Recognition of a bacterial DUF995 protein by a minibinder

A phenylalanine lies exposed on a strand of the target, a bacterial DUF995 domain-containing protein, within a patch of aromatic side chains bordered by loops. A helical minibinder of 69 residues lays its second helix across this patch. All structures here are models, so every effect on binding is a prediction and not a measurement.

Target sequence: MRAAVLLALWPALAAAETPMTGAEFQAHVGRNTFSYGYSTGTRSIADYGADQTVLWAFQGDRCVTGRWYADGKEICFANKDGTLSACWHFFLKDNRLRGLATRLGSGGPDGMEIFEISHTDQPLVCAGPDAGV

Starting binder: LEGLSPEEQEKADNSFMGYILFNLFRGWIQKHAPEVSRERLMAMSLLELSRLVAEVQARRAREQGEEPQ

Here is the predicted structure of the unmutated complex.
């Protein structure tokens, strides 16, 4: 008599991570300043303000102001008038943000990642005209 | 970007999101297509840069789907 070993072929385990909601993102960023890295090696700093405003700077450069919003599972950064956006699926791992780009403008590269390097309650100090010009 | 008039394109290039996308796309090109000179990257509009990103991405996808020989 042959014993048949029945192994259930499971579909791949459902992804353990679900993207952050807007409420979860807001709770994590608060009114704090975040230092980000990108999979390209680029770095930026974002200072999250009231009413979903954000002040953003790339290394050694001027600050610019925009807004963020949740759109389903995406967290999007956009011009004040909403004409152009960069959207991410954000995840929280070890109390740090990780993001996978979903849309960068009208397209952009697949697979770009953003990572939280650190955060602080100190405001972003803008480099303005004194950025060593 | 493709559907924008020249005026709207210039406004986009000078916007908050223009600043973000220029930095992200230039960084990505510098990593994945280093043969493109910095001078050329700095001279591109956001639309031109977006098209270059798509072109390089398509090239990379072909290379990842084909084993090198």
């Amino acid at each position: 008599m042959r014993a048949a070993v029945l192994l259930a072929l499971w579909p791949a385990l459902a992804a353990a991570e679900t993207p952050m909601t807007g409420a979860e993102f807001q709770a994590h960023v608060g009114r704090n300043t975040f230092s980000y890295g990108y999979s390209t090696g680029t770095r930026s700093i974002a200072d999250y303000g009231a009413d979903q405003t954000v002040l953003w700077a790339f290394q050694g450069d001027r600050c610019v102001t925009g807004r963020w919003y949740a759109d389903g599972k995406e967290i999007c950064f956009a011009n004040k008038d909403g004409t152009l956006s960069a959207c991410w699926h954000f995840f929280l791992k070890d109390n740090r943000l990780r993001g996978l780009a979903t849309r960068l403008g009208s397209g952009g590269p697949d697979g770009m990642e953003i990572f939280e390097i650190s955060h602080t309650d100190q405001p972003l100090v803008c480099a303005g005209p004194d950025a060593g010009v | 970007l493709e559907g924008l008039s020249p005026e709207e394109q210039e406004k986009a290039d000078n916007s908050f999101m223009g600043y973000i996308l220029f930095n992200l796309f230039r960084g990505w090109i510098q990593k994945h297509a280093p043969e493109v000179s910095r001078e050329r990257l700095m001279a591109m509009s956001l639309l031109e840069l977006s098209r270059l990103v798509a072109e390089v991405q398509a090239r990379r996808a072909r290379e990842q789907g084909e084993e090198p020989q």

The phenylalanine is target F58, and binder Y19, I20, N23 and L24 gather around it. Each variant carries mutations in the binder and is compared with the parent, the best design up to that point.

Variant 1. S15T/I20F/S50N/Q57M alters four sites. S15 hydrogen-bonds to target N79, I20 packs against target W56 and F58, S50 grazes target S106, and Q57 hydrogen-bonds to the backbone of target D110. The set is expected to hurt badly, and no reliable binding pose emerges. A ring at position 20 may crowd the aromatic patch, but any of the four could be responsible.

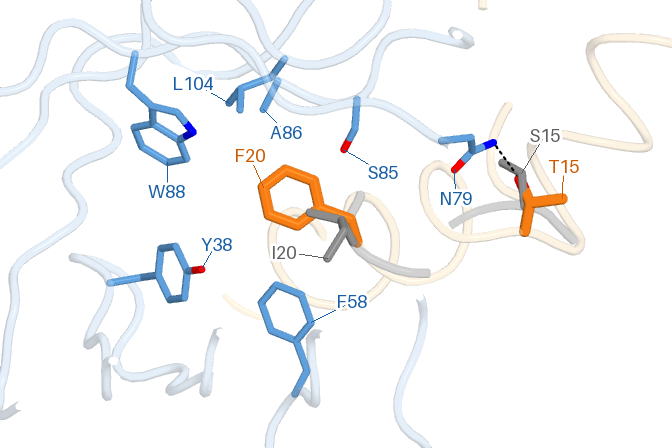
I20F and S15T near target F58, W88 and N79, with old side chains gray, new ones orange and target residues blue. Here and below, any dashes link polar atoms that lie close in one sampled model; the text goes by what most predictions agree on, which may be fewer bonds.

Variant 2. In M17S/H32Y, the methionine being replaced lies against target F77, A78, N79, L84, S85 and A86, while H32 has no lasting contact. The pair outperforms the parent in silico and takes its place. S17 keeps the backbone hydrogen bond to target N79 and trades the packing for a bond to the target L84 backbone. Y32 makes no steady contact, and the two effects cannot be separated.

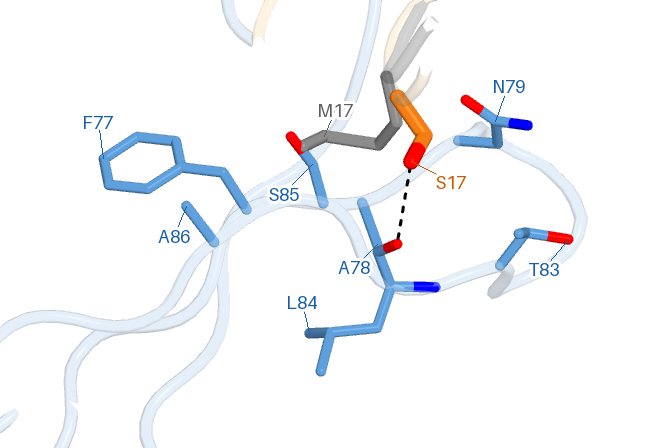
M17S beside target F77, N79 and L84.

Variant 3. S15H/F16L/I20V/V53S includes F16, whose ring nestles among target V54, W56, V64, T65, G66, F77 and A78. S15 skims target N79, I20 meets target W56 and F58, and V53 rests on target P109. In silico, the variant underperforms severely and has no dependable pose. Three hydrophobic side chains shrink at once, which probably leaves gaps.

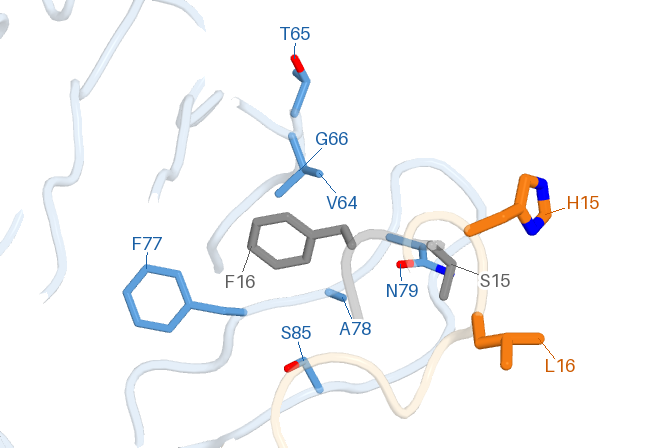
F16L and S15H, overlaid on the parent's pose, near target V64, F77 and N79.

Variant 4. K31E/V53T changes a lysine that touches target T40 and hydrogen-bonds to the target S39 backbone, along with the valine on target P109. A large penalty follows: the pair is expected to hurt, and its placement becomes uncertain. Glutamate cannot donate a hydrogen bond as lysine does, and threonine adds polarity to a nonpolar contact. Either might matter.

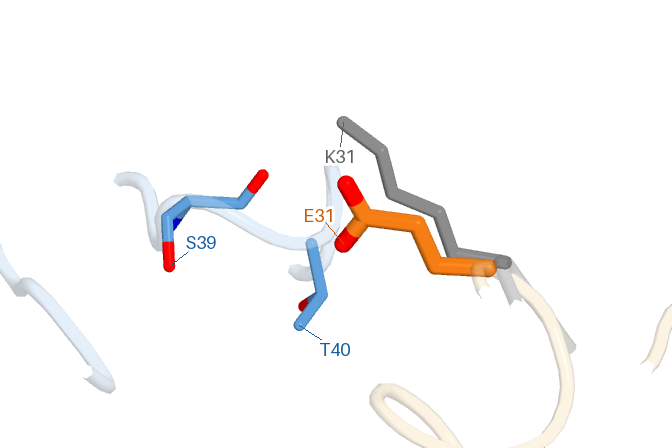
K31E, overlaid on the parent's pose, beside target S39 and T40.

Variant 5. S15N/S17H/G27T/K31A replaces both serines near target N79, a glycine lightly touching target T40 and T42, and the lysine bonded to target S39. It underperforms by a wide margin in silico, with no trustworthy pose. Crowding at positions 17 or 27 and loss of the lysine's bond are all plausible causes.

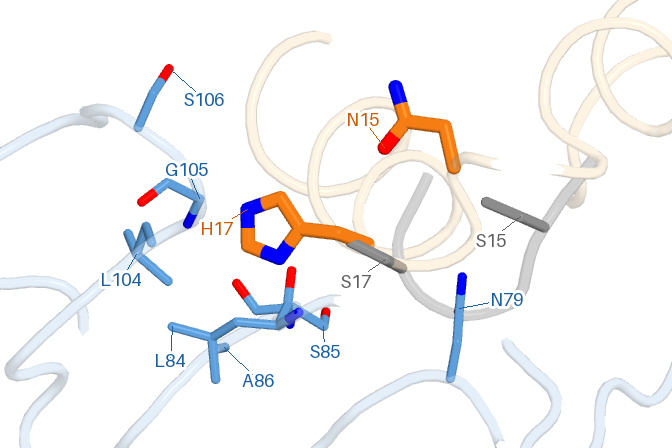
S17H and S15N, overlaid on the parent's pose, near target N79, L84 and S85.

Variant 6. N23D puts a carboxylate in place of the amide resting on target F58. This one mutation is expected to hurt greatly, leaving the binder without a credible pose. The shape hardly changes, so charge is the likely cause: aspartate is costly to strip of water against an aromatic ring, and target D61 nearby may repel it.

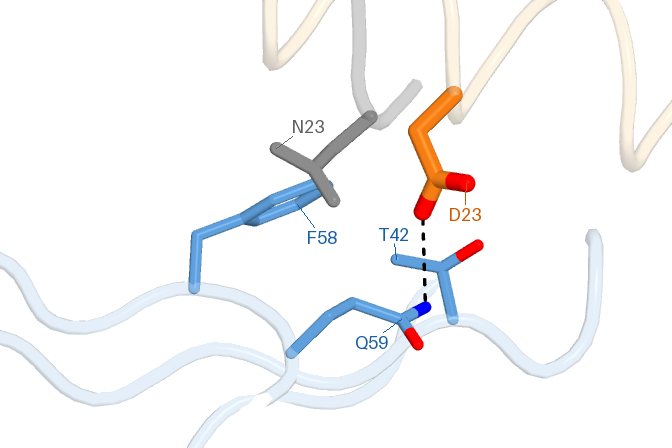
N23D with target T42, F58 and Q59.

Variant 7. L21W enlarges a leucine that leans on target L104. The variant heavily underperforms the parent in silico. W21 packs instead against target S85 and G105 and hydrogen-bonds to the S85 backbone, while S17 adds bonds nearby. However, L24 loses target W88 and Q57 loses its bond to target D110. The indole seems to win local contacts by disturbing the wider fit.

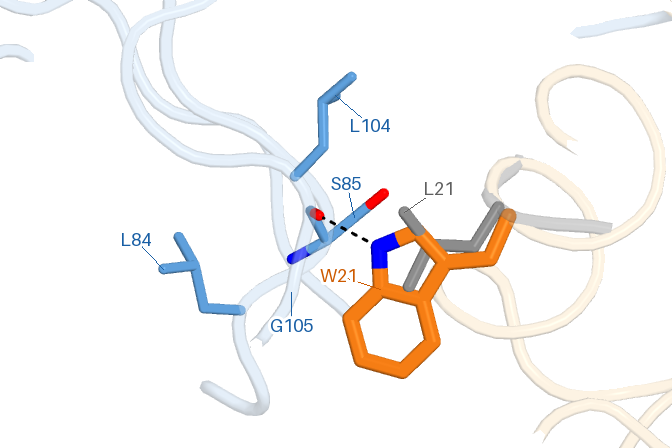
L21W among target L84, S85, L104 and G105.

Variant 8. Y19W/L24V changes two well-connected residues. Y19 packs on target A57, F58, R62 and V64 and hydrogen-bonds to the backbone of F58 and R62; L24 reaches target Y38, F58, W88 and M112. Together the mutations are expected to hurt sharply, and the model cannot place the binder with confidence. Tryptophan lacks the tyrosine hydroxyl and valine has less reach, so both may contribute.

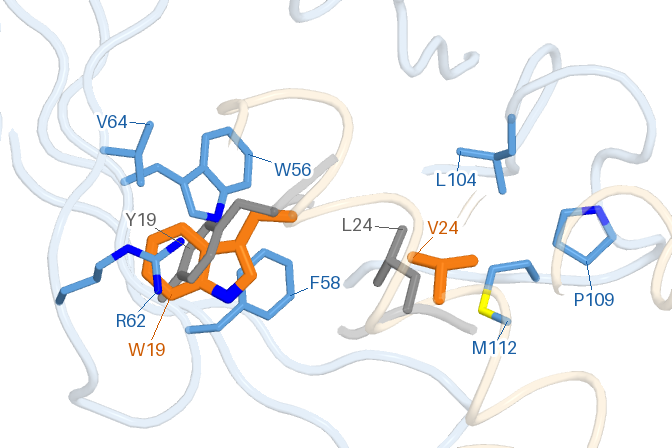
Y19W and L24V near target F58, R62, V64 and M112.

Variant 9. V53D places an acid where valine, on the fourth helix, covers target P109. In silico it underperforms by a long way. D53 only brushes target G108. W28 gains contact with target D110 and G111, but F25 loses target G108, K31 slips off target T40, and Q57 loses its hydrogen bond. This loop appears to prefer a nonpolar partner here.

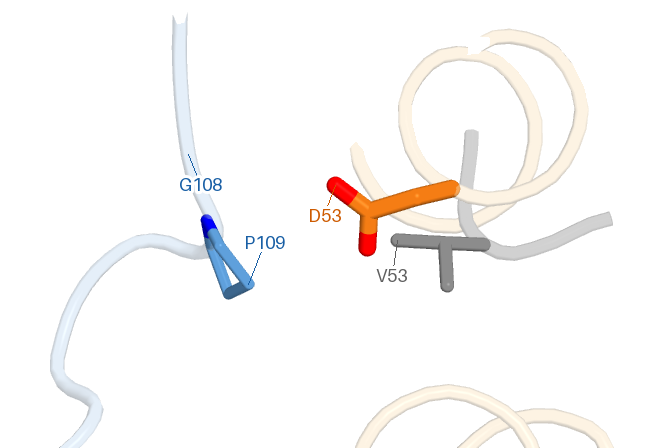
V53D facing target G108 and P109.

Variant 10. S5T/S17M changes a serine with no steady contact and the serine bonded to the target L84 backbone. The variant performs on a par with the parent in silico and is not kept. T5 stays clear of the target, and M17 recovers its original packing. Methionine and serine thus look about equally acceptable, which suggests that H32Y contributed to the earlier gain, though contacts do not show how.

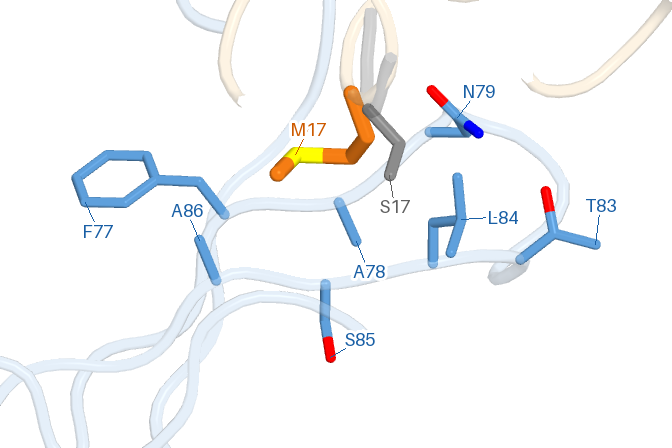
S17M beside target F77, A78, L84 and A86.

Variant 11. S17T/Y19R/I20L/L24V alters the serine bonded to target N79 and L84, plus three residues surrounding target F58. The combination is expected to hurt considerably. T17 hydrogen-bonds to target N79 and S85, and L20 retains the isoleucine's partners. R19 forms a salt bridge with target D61, but loses F58 and sits near the like charge of target R62. V24 keeps only target M112, and L21 and W28 also shed contacts. New polar bonds apparently fail to repay the lost packing.

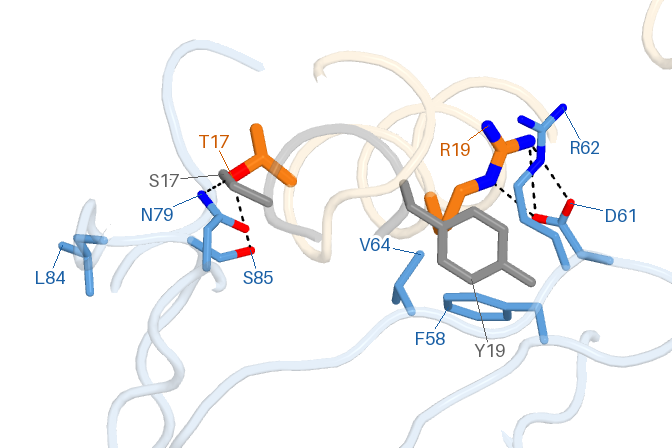
Y19R and S17T with target F58, D61, R62, N79 and S85.

Variant 12. N23H returns to the asparagine lying on target F58. The mutation is expected to help, and the variant becomes the parent. H23 keeps the F58 contact and also reaches target D61, forming a hydrogen bond. Imidazole probably suits this spot because it offers a flat face to the ring and a donor to the acid, which aspartate cannot do.

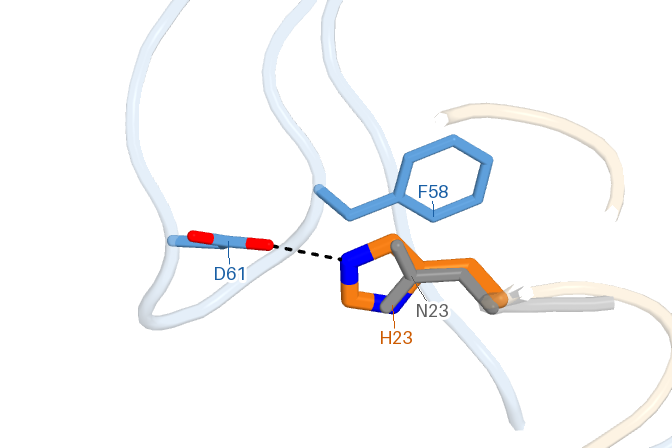
N23H with target F58 and D61.

Variant 13. S17L removes the hydroxyl from the serine bonded to the target L84 backbone. The variant underperforms in silico. L17 packs on target A78, L84, S85 and A86, and K11 gains a salt bridge with target D81, but F16 loses target W56. Branched leucine seems to offer neither serine's hydrogen bond nor methionine's reach to target F77.

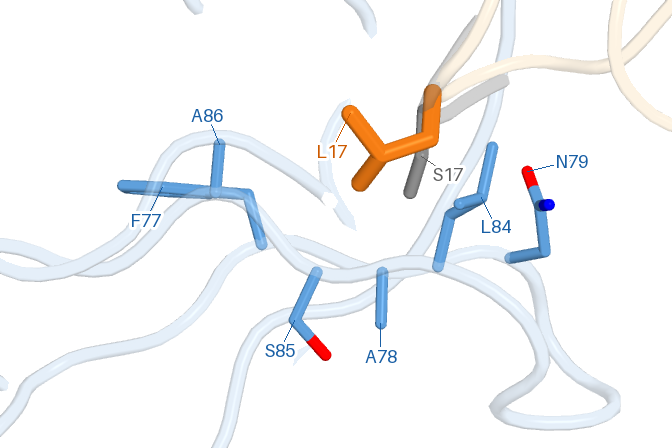
S17L near target F77, A78, L84 and A86.

Variant 14. G27A/P68N changes the glycine grazing target T40 and T42 and a tail proline with no lasting contact. The pair is expected to make little difference, and the parent stays. A27 now packs on both threonines, and N68 remains free. There is evidently room for a methyl group, without a clear benefit in this pairing.

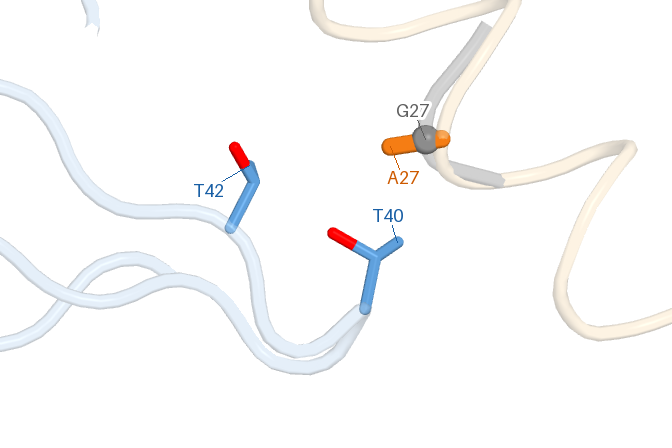
G27A beside target T40 and T42.

Variant 15. L1Y/W28L replaces the first residue, which has no steady contact, and a tryptophan spanning target T40, P109 and M112. This variant markedly underperforms in silico. Y1 finds no partner, and L28 no longer reaches target P109. I20 gains target S85, but S17, L24 and F25 each lose a contact. Loss of the broad indole is the likelier cause.

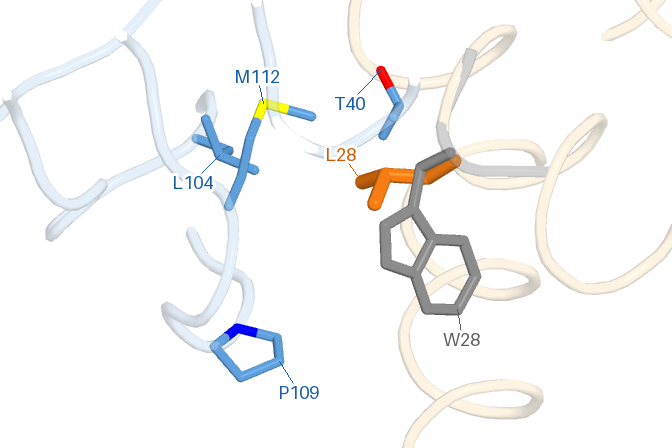
W28L among target T40, P109 and M112.

Variant 16. A12L/S17M/F22K/G27A changes two residues without steady contacts, A12 and F22, along with the serine bonded to target L84 and the glycine near target T40 and T42. The set is expected to help and is adopted. L12 lightly touches target N79, T83 and L84, M17 and A27 pack as before, and K22 makes no steady contact. K11 gains the salt bridge to target D81, while L24 loses target W88. Small packing gains and a more polar surface at position 22 may add up, but no single mutation can be credited.

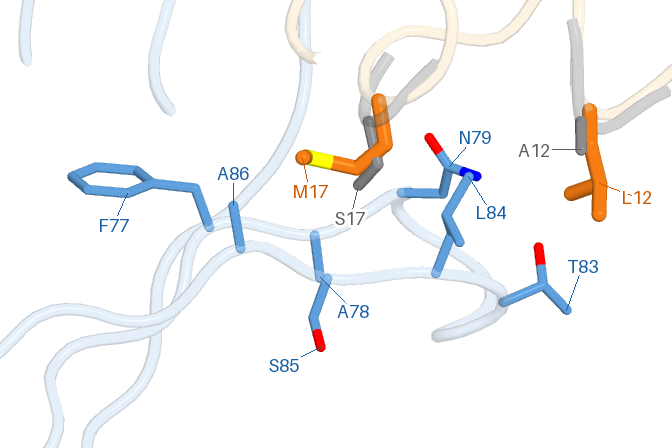
S17M and A12L near target F77, N79, T83 and L84.

Variant 16 is the best design overall. It differs from the start by A12L/F22K/N23H/G27A/H32Y, far outperforms it in silico, and has a confidently predicted interface.

Final binder: LEGLSPEEQEKLDNSFMGYILKHLFRAWIQKYAPEVSRERLMAMSLLELSRLVAEVQARRAREQGEEPQ

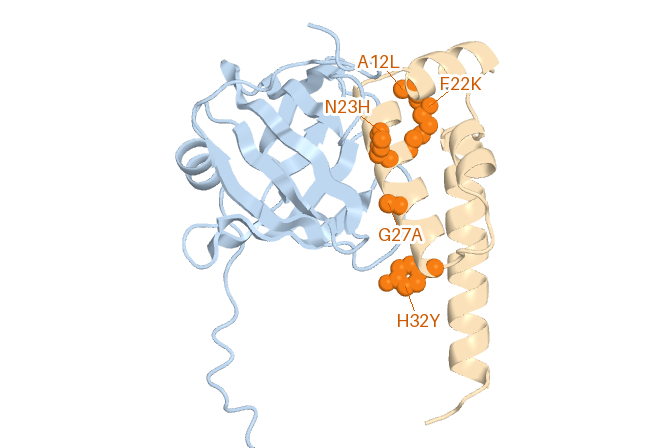
The final complex, with the target pale blue, the binder pale orange and side chains that differ from the start as orange spheres.

For this target, the predictions favor a largely hydrophobic helical face. Binder F16 fills the hollow by target W56 and F77, while Y19, I20 and L24 surround target F58, although these four were changed only in combinations. Position 23 does best with histidine, which engages both target F58 and D61. Position 17 accepts serine or methionine more readily than leucine, position 21 prefers leucine to tryptophan, and position 27 accepts glycine or alanine. Around target P109, the models favor keeping binder F25, W28 and a nonpolar V53. Binder K11, K31 and Q57 supply polar contacts at the rim.

The predictions argue against aspartate at positions 23 and 53, against shrinking the large hydrophobic side chains, and against gaining a polar bond at the expense of packing across the site.